Interviewer: The site on this target, a polyketide cyclase from Streptomycetaceae, is a leucine-rich helical stretch beside a loop carrying proline and glycine. Its side chains offer no charges to pair and no hydrogen bonds to make. How does a binder get a specific grip on something so greasy?

The target sequence is MVRYVEQVEISASPEAVWAVLTDVQGWRKWTASVELIRILPPAGGSAPSEPTRSFGVDSEAWVKQPKLPGARWRVTVFEPVSSFTWQSQVPGVRSVAAHLLYPHPRGAADPQGTQVTFELRQNGLLAPLAGLLLGRLARRYLAMEAAGLKAYCEAVAPSH

The starting minibinder, 64 residues long, is SDEAFERMMKAAVEKMIEEAKKYNDGNDDDDDDDDDDDDDELIEILMYRYMKLAEILDRYEKSQ

A model of the two together, with the target as the first chain:
Amino acid sequence: MVRYVEQVEISASPEAVWAVLTDVQGWRKWTASVELIRILPPAGGSAPSEPTRSFGVDSEAWVKQPKLPGARWRVTVFEPVSSFTWQSQVPGVRSVAAHLLYPHPRGAADPQGTQVTFELRQNGLLAPLAGLLLGRLARRYLAMEAAGLKAYCEAVAPSH
Amino acid sequence: SDEAFERMMKAAVEKMIEEAKKYNDGNDDDDDDDDDDDDDELIEILMYRYMKLAEILDRYEKSQ
Repeated sequence: MVRYVEQVEISASPEAVWAVLTDVQGWRKWTASVELIRILPPAGGSAPSEPTRSFGVDSEAWVKQPKLPGARWRVTVFEPVSSFTWQSQVPGVRSVAAHLLYPHPRGAADPQGTQVTFELRQNGLLAPLAGLLLGRLARRYLAMEAAGLKAYCEAVAPSH
Repeated sequence: SDEAFERMMKAAVEKMIEEAKKYNDGNDDDDDDDDDDDDDELIEILMYRYMKLAEILDRYEKSQ
């Protein structure tokens, strides 16, 4: 298993951070690590008249990042204002990306703020090799996502 | 067989891990700062070979 973690303290409410984070098609506005995220139609939609469901468990998205092939990610955990996790399977590598929100811990400088953890785990036959070749890039992208989310949330919905 | 295929893939992965470690050991102190052009060629070759291994694995899994 290869694992990457970034944490960031954001001076914005958990609700405000969650709204930005789960608007995944908007990520390209605040992180250069994302070229495009496009939410895909539901797999196995049975009727043309069924409405598109809200982003949540079993939602899928196409994610394209610079210098990486595009990949399909499927949401496996979706707990409003708390966490969401999605996963992608490519040959030899299963990637699981978790996004965890906590209210600031006791004694934090901004008790109305939010701590966000970004975690990426990769498993599979090719994961160790992918980690050696792409690990620096993966860490950089995770750091860009954490810093970008912080800057954007603090600009558009600051807590005080 | 599945066992023979997996042994072949593991051996190829281990060989590439050894080559990738030589690349990373040479660059541990200078990642993200002043990357040189010679390392760009090595990483591109290793990425190409990685993508070829991924392609082989994908075809094998789809043939099962």

Designer: Largely by matching its shape. Every structure and binding effect described here is predicted, and none is measured. The binder starts with two helices against the site. On the first, Met9 and Lys10 meet target Leu125, while Met16, Ile17, Ala20 and Lys21 cover target Leu129 and Leu132 between them. Asn24 makes a hydrogen bond to the backbone of Leu132.

On the second helix, Ile43, Leu46 and Met47 gather around target Leu133, and Tyr50 lies across target Leu126, Leu129, Ala130 and Leu133. Leu57 meets target Leu126, and Asp58 meets target Pro91. Throughout, residues numbered above 64 are the target's and the rest are the binder's.

Interviewer: With the starting design as the reference, what happens with V13S and A20V, both on the first helix?

Designer: That candidate ranks far worse. Ser13 only grazes target Leu125, Leu126 and Leu129, as valine does. Val20 keeps alanine's contact with Leu132 and adds Leu133, and binder Ile17 picks up Pro128. These contacts don't explain the drop.

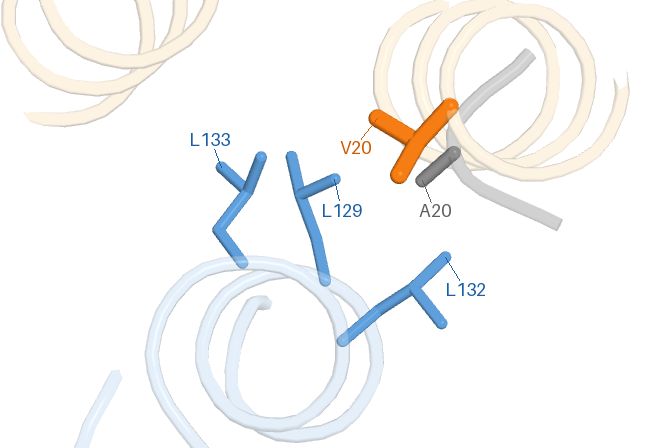
The A20V swap near target Leu129, Leu132 and Leu133, with the old side chain in gray, the new one in orange and target residues in blue. These views use one predicted model apiece and draw its polar contacts as dashes; a bond that most other predictions lack is treated as absent in the text.

Interviewer: What about N24Q with L46G?

Designer: It ranks far worse, with no reliable placement on the target. In the reference, Asn24 bonds to the backbone of target Leu132 and Leu46 rests on Leu133. Glutamine lengthens the hydrogen-bonding arm, while glycine removes a hydrophobic side chain and tends to loosen helices. Either could be responsible.

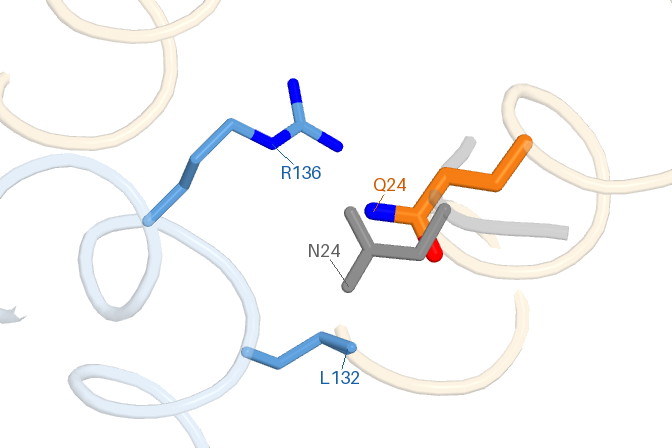
The N24Q swap, shown with target Leu132 and Arg136.

Interviewer: How do I17K, D28S and L57A fare together?

Designer: Far worse again, and the binding position is uncertain. Ile17 normally covers target Leu129 and Leu132, Leu57 meets Leu126, and Asp28 sits in the binder's loop without a lasting contact. A charge among leucines and a shortened hydrophobic side chain are both plausible costs.

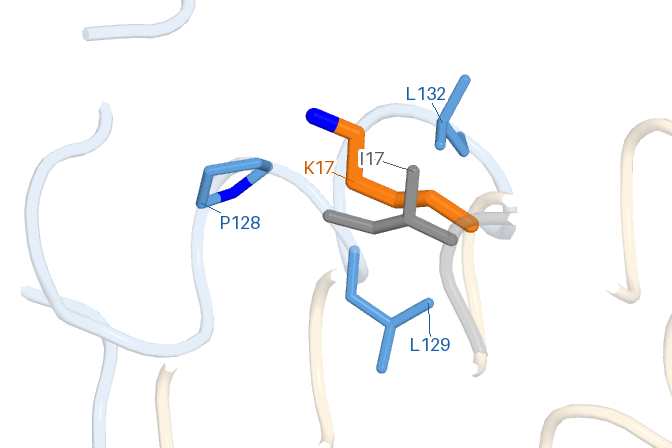
The I17K swap, overlaid on the reference's pose, beside target Pro128, Leu129 and Leu132.

Interviewer: And the combination of K21R, N24F and L57I?

Designer: This candidate ranks better and becomes the reference, so all three swaps carry forward. Where Leu57 meets only target Leu126, Ile57 also reaches Pro91, Gly92 and Leu125. Phe24 trades the backbone hydrogen bond for packing against Leu132, and Arg21 gives up lysine's contact there. Elsewhere, binder Glu6 gains Leu125, Ile17 gains Pro128 and Leu53 gains Leu126. Broader nonpolar coverage is a likely reason, though no single swap can take the credit.

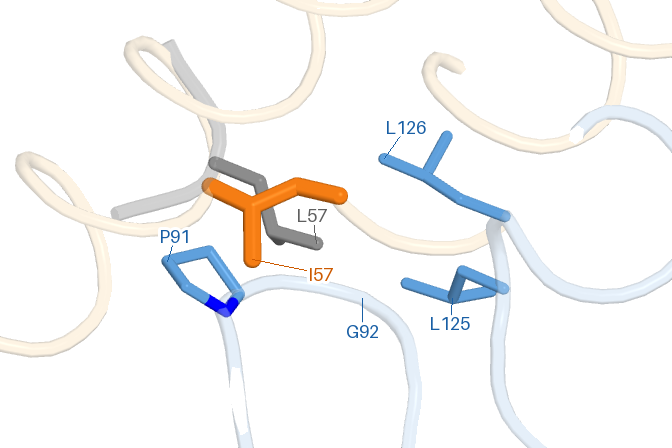
The L57I swap among target Pro91, Gly92, Leu125 and Leu126.

Interviewer: What comes of A54W and I57L, on the second helix?

Designer: The pair ranks far worse, and no dependable complex emerges. Ala54 lies just within reach of target Pro91 and Leu126, so tryptophan may disturb how the helix sits there. Returning to Leu57 may also forfeit isoleucine's fit against the target's loop.

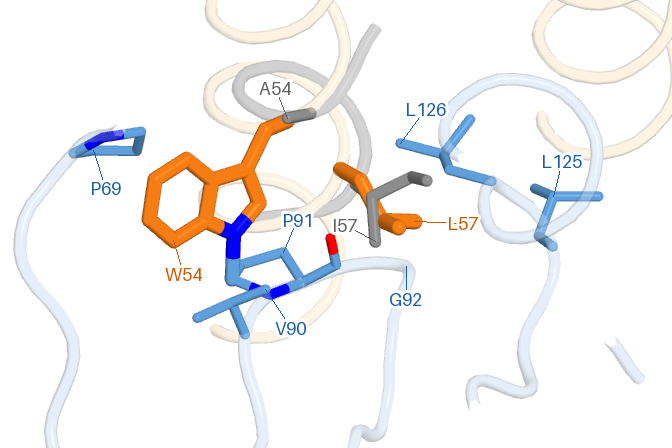
The I57L and A54W swaps, with target Val90, Pro91, Gly92, Leu125 and Leu126.

Interviewer: Suppose A20V is paired with I43F.

Designer: Then the candidate ranks better, and both swaps pass into a new reference. Beforehand, Ala20 only brushes target Leu132 and Ile43 has no consistent contact. Now Val20 presses on Leu132 and Leu133, and Phe43 on Leu133 and Leu134. The larger side chains appear to fill space around Leu133 from both helices. A20V also appears in an earlier losing candidate, so its partner swap or its background evidently matters.

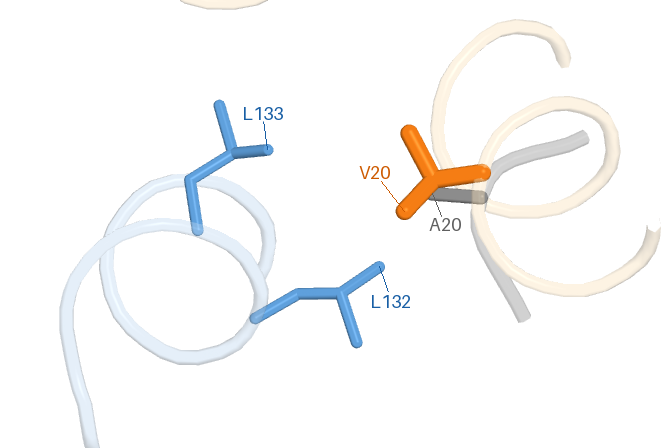
The A20V swap next to target Leu132 and Leu133.

Interviewer: Where does a candidate with M9I, V13S and Y50A land?

Designer: It ranks worse. Ile9 sits more firmly on target Leu125 than methionine does, and position 13 stays marginal. Ala50, however, keeps only faint contact with the leucines that tyrosine covers and loses Ala130, while binder Ile57 loses Gly92. The missing ring is the likeliest cause, though it isn't isolated.

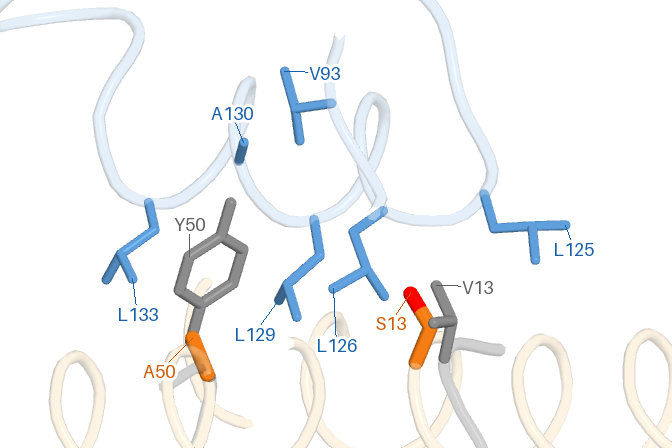
The Y50A and V13S swaps, with target Leu125, Leu126, Leu129, Ala130 and Leu133.

Interviewer: What about V13S alongside D25E and D34L?

Designer: That ranks about the same, so the reference stays. Ser13 skims the same leucines as valine, position 25 stays out of the interface, and Leu34, in the binder's loop, newly brushes target Leu132 and Leu133. Val20 loses Leu133. Serine at 13 seems tolerable in this setting, which makes it a weaker suspect in the previous candidate.

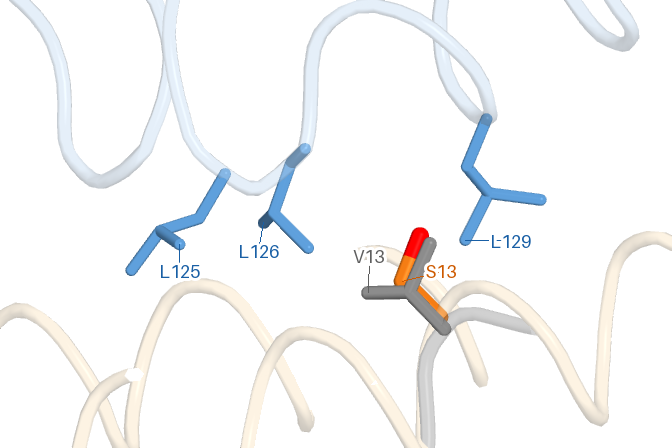
The V13S swap facing target Leu125, Leu126 and Leu129.

Interviewer: How do I17M, D29V and D34L compare?

Designer: They come out about level and aren't kept. Met17 covers target Pro128, Leu129 and Leu132 just as isoleucine does, suggesting that a similarly sized hydrophobic residue can serve. Position 29 remains unengaged. The backbone of Leu34 gains a hydrogen bond to target Lys67, and Arg21 reaches Leu132, without any clear net benefit.

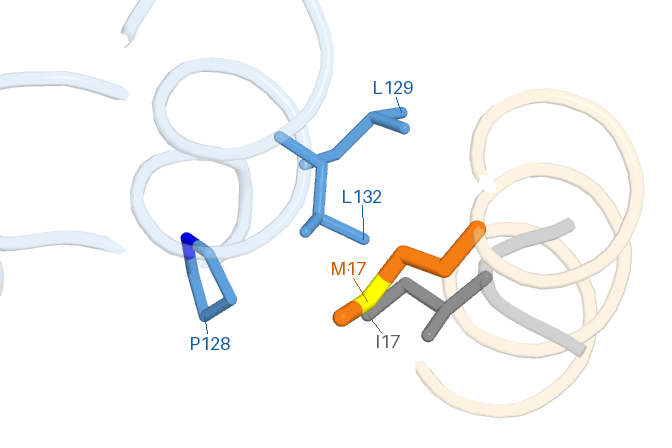
The I17M swap against target Pro128, Leu129 and Leu132.

Interviewer: And M16L with D33N?

Designer: The ranking is essentially unchanged, and the reference stands. Leu16 keeps methionine's contact with target Leu129, which Val13 now meets too. Position 33, previously unengaged, makes a backbone hydrogen bond to target Arg140. Against that, Phe43 loses Leu134 and Leu46 loses Leu133, so gains and losses may cancel.

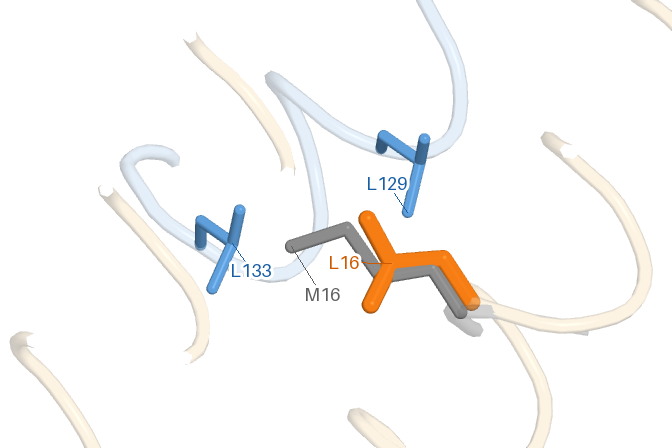
The M16L swap beside target Leu129 and Leu133.

Interviewer: What is the result of D37V and Y50A?

Designer: A worse ranking. Position 37 holds no lasting contact with either side chain. At 50, tyrosine's spread over target Leu126, Leu129, Ala130 and Leu133 shrinks to Leu129 alone. Both candidates with Y50A rank worse, which strengthens the inference that this ring anchors the middle of the interface.

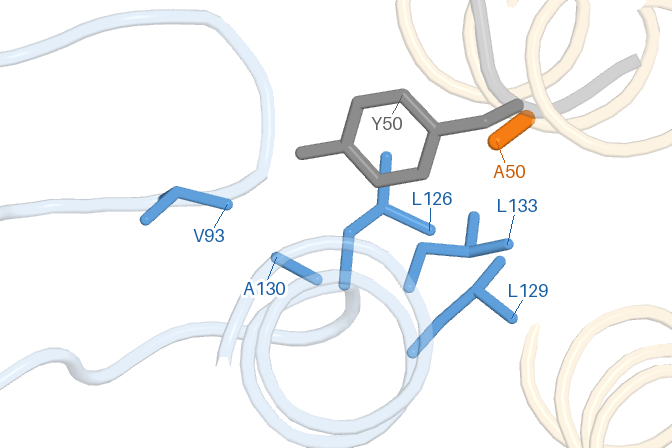
The Y50A swap, with target Val93, Leu126, Leu129, Ala130 and Leu133.

Interviewer: How does M9I do in the company of D34L?

Designer: It roughly ties with the reference, and neither swap is retained. Ile9 turns a glancing contact with target Leu125 into a firm one, but binder Ile57 loses that same leucine, so coverage may simply change hands. Leu34 only grazes target Arg140, where aspartate has no steady partner. Its contacts vary among candidates, as expected of a mobile loop.

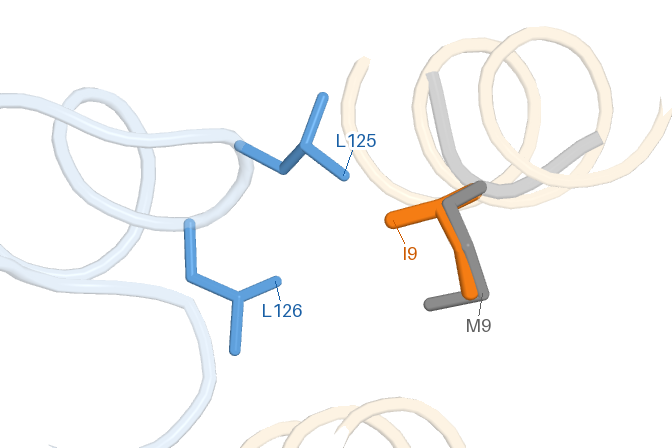
The M9I swap near target Leu125 and Leu126.

Interviewer: What about K10F with M16L?

Designer: This one ranks worse. Phe10 meets target Leu125 as lysine does, and Leu16 still meets Leu129. Val13 gains Leu129, Phe43 loses Leu134 and Leu46 loses Leu133, but those same shifts occur in the level candidate with M16L and D33N. Suspicion therefore leans toward K10F, though its contacts offer no explanation.

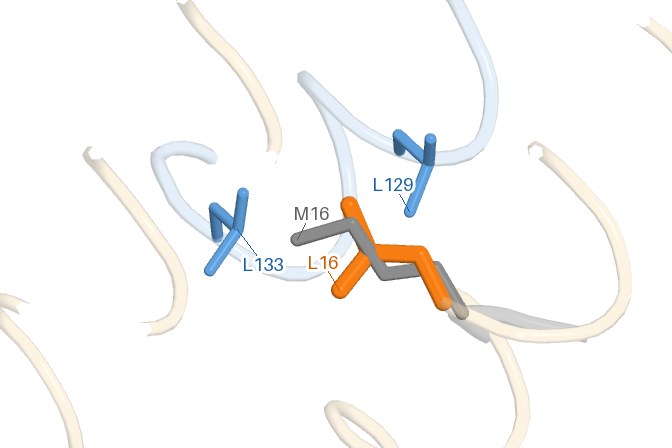
The M16L swap, shown with target Leu129 and Leu133.

Interviewer: Where do F43W and A54F leave the design?

Designer: Far worse than the reference. Trp43 keeps target Leu134 but exchanges packing on Leu133 for a hydrogen bond to its backbone. Phe54 leans on target Val90 and Pro91, replacing alanine's light touch on Pro91 and Leu126. The added bulk may compromise the helix's fit along the leucines, even while it creates new contacts.

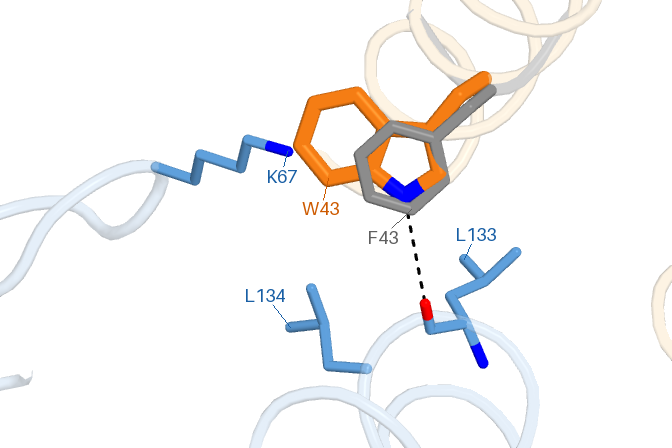
The F43W swap among target Lys67, Leu133 and Leu134.

Interviewer: Consider M16F, I17W and L53I together.

Designer: They rank far worse, with no trustworthy binding position. In the reference, Met16 and Ile17 share target Leu129, Ile17 also covers Pro128 and Leu132, and Leu53 meets Leu126. Adjacent large rings may crowd that surface, and isoleucine branches closer to the backbone than leucine, but the effects can't be separated.

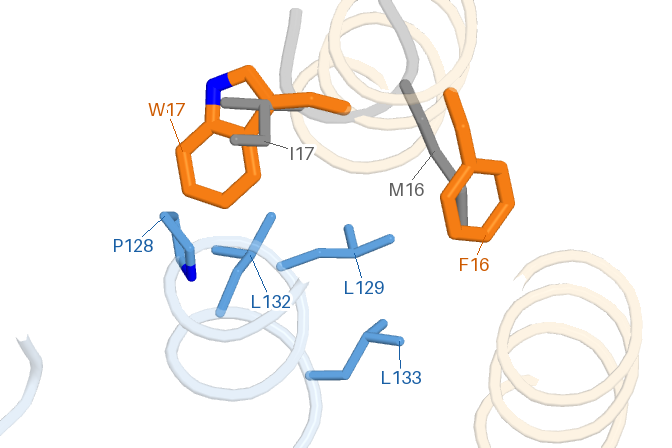
The I17W and M16F swaps, with target Pro128, Leu129, Leu132 and Leu133.

Interviewer: What happens with E6D, V20A and M47D?

Designer: The candidate ranks far worse. Asp6 meets target Leu125 more firmly than glutamate does, but Ala20 loses Leu133 and scarcely reaches Leu132. Asp47 gives up methionine's contacts with Leu133 and Leu134. Stripping nonpolar cover from this end of the site, and putting a charge nearby, probably accounts for the fall.

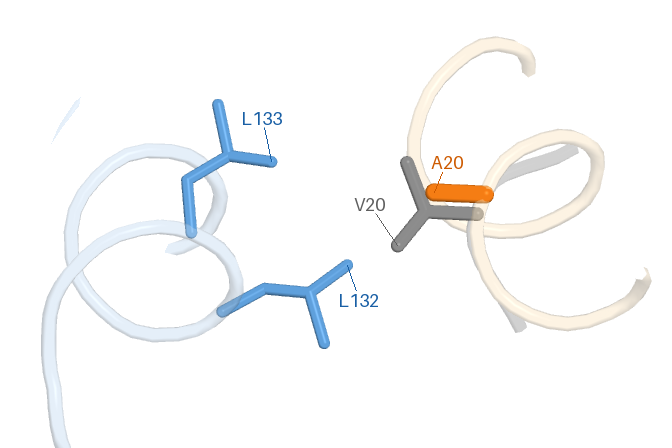
The V20A swap beside target Leu132 and Leu133.

Interviewer: And V20M, F43L and A54V?

Designer: That set ranks worse. Met20 retains valine's contacts with target Leu132 and Leu133, but Leu43 loses Leu134 and only skims Leu133. Val54 settles onto Pro91 and Leu126, which alanine merely brushes, while Ile57 loses Gly92. The lost ring at 43 or the added bulk at 54 could be the cost.

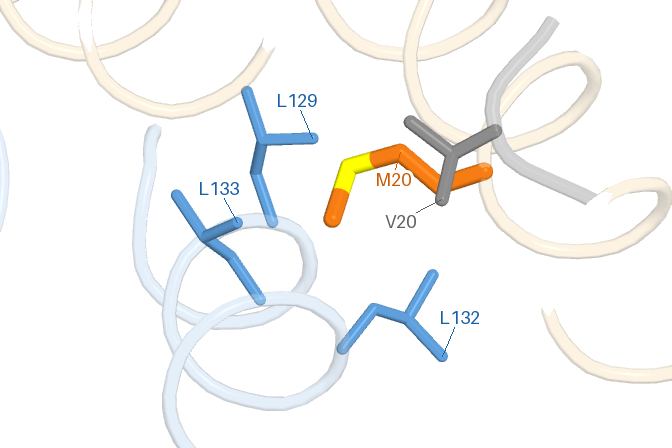
The V20M swap near target Leu129, Leu132 and Leu133.

Interviewer: How do I17Y and A54Y fare?

Designer: They rank worse. Tyr17 covers the same target Pro128, Leu129 and Leu132 as isoleucine. Tyr54 lies against Val90 and Pro91 and loses alanine's slight contact with Leu126, much as phenylalanine does. Every candidate that enlarges Ala54 falls behind, suggesting that a small residue fits best, although each carries other swaps too.

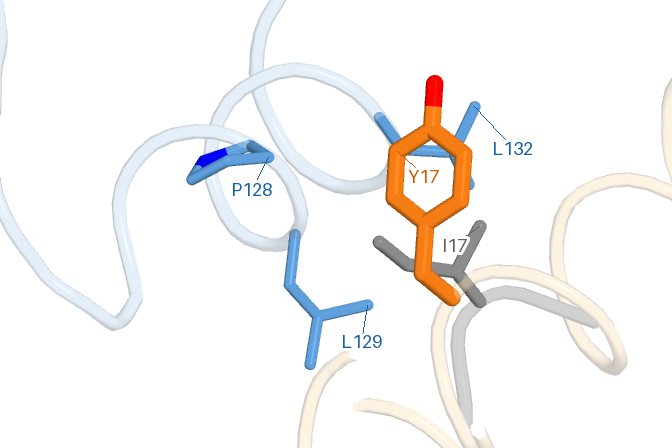
The I17Y swap against target Pro128, Leu129 and Leu132.

Interviewer: Which design is best overall?

Designer: The one carrying A20V, K21R, N24F, I43F and L57I. It ranks better than the start, and its interface is predicted with confidence.

Its sequence is SDEAFERMMKAAVEKMIEEVRKYFDGNDDDDDDDDDDDDDELFEILMYRYMKLAEIIDRYEKSQ

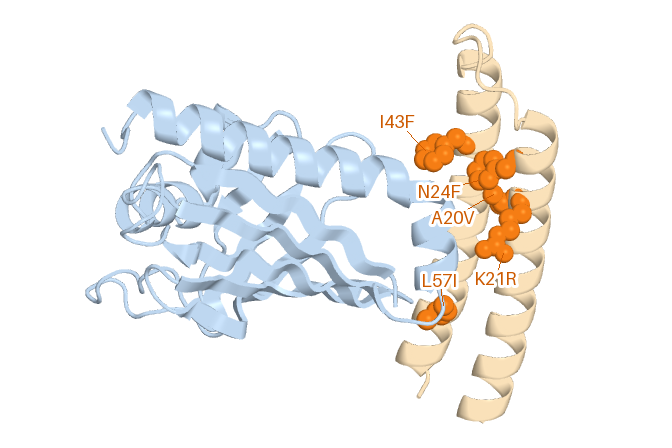
The whole final complex, with the target in pale blue, the binder in pale orange and the side chains that differ from the start as orange spheres.

Interviewer: So what does this target want from a binder?

Designer: The predictions favor a continuous nonpolar face with carefully sized side chains. At its center, binder Tyr50 spreads a ring across target Leu126, Leu129, Ala130 and Leu133. At one end, a compact Val20, an aromatic Phe43 and the hydrophobic Leu46 and Met47 enclose target Leu132 through Leu134. At the other, Leu53 meets Leu126, the branched Ile57 bridges Leu125 and Leu126 to Pro91 and Gly92, and Asp58 adjoins Pro91. Medium-sized hydrophobic residues suit binder positions 16 and 17 over target Leu129, and Lys10 rests on Leu125. Arg21 and Phe24 arrive with an improvement but hold no steady contact in the final model.

The predictions disfavor candidates that cut away the side chains at 46 or 50, put charges at 17 or 47, enlarge Ala54, or place aromatic rings at 10, 16 or 17. Candidates with leucine or tryptophan in place of Phe43 also fall behind, and extra hydrogen bonds from the binder's loop bring no evident gain. Because the swaps come in groups, each preference is an inference, but together they point to a close fit over the target's leucines as the route to stronger predicted binding.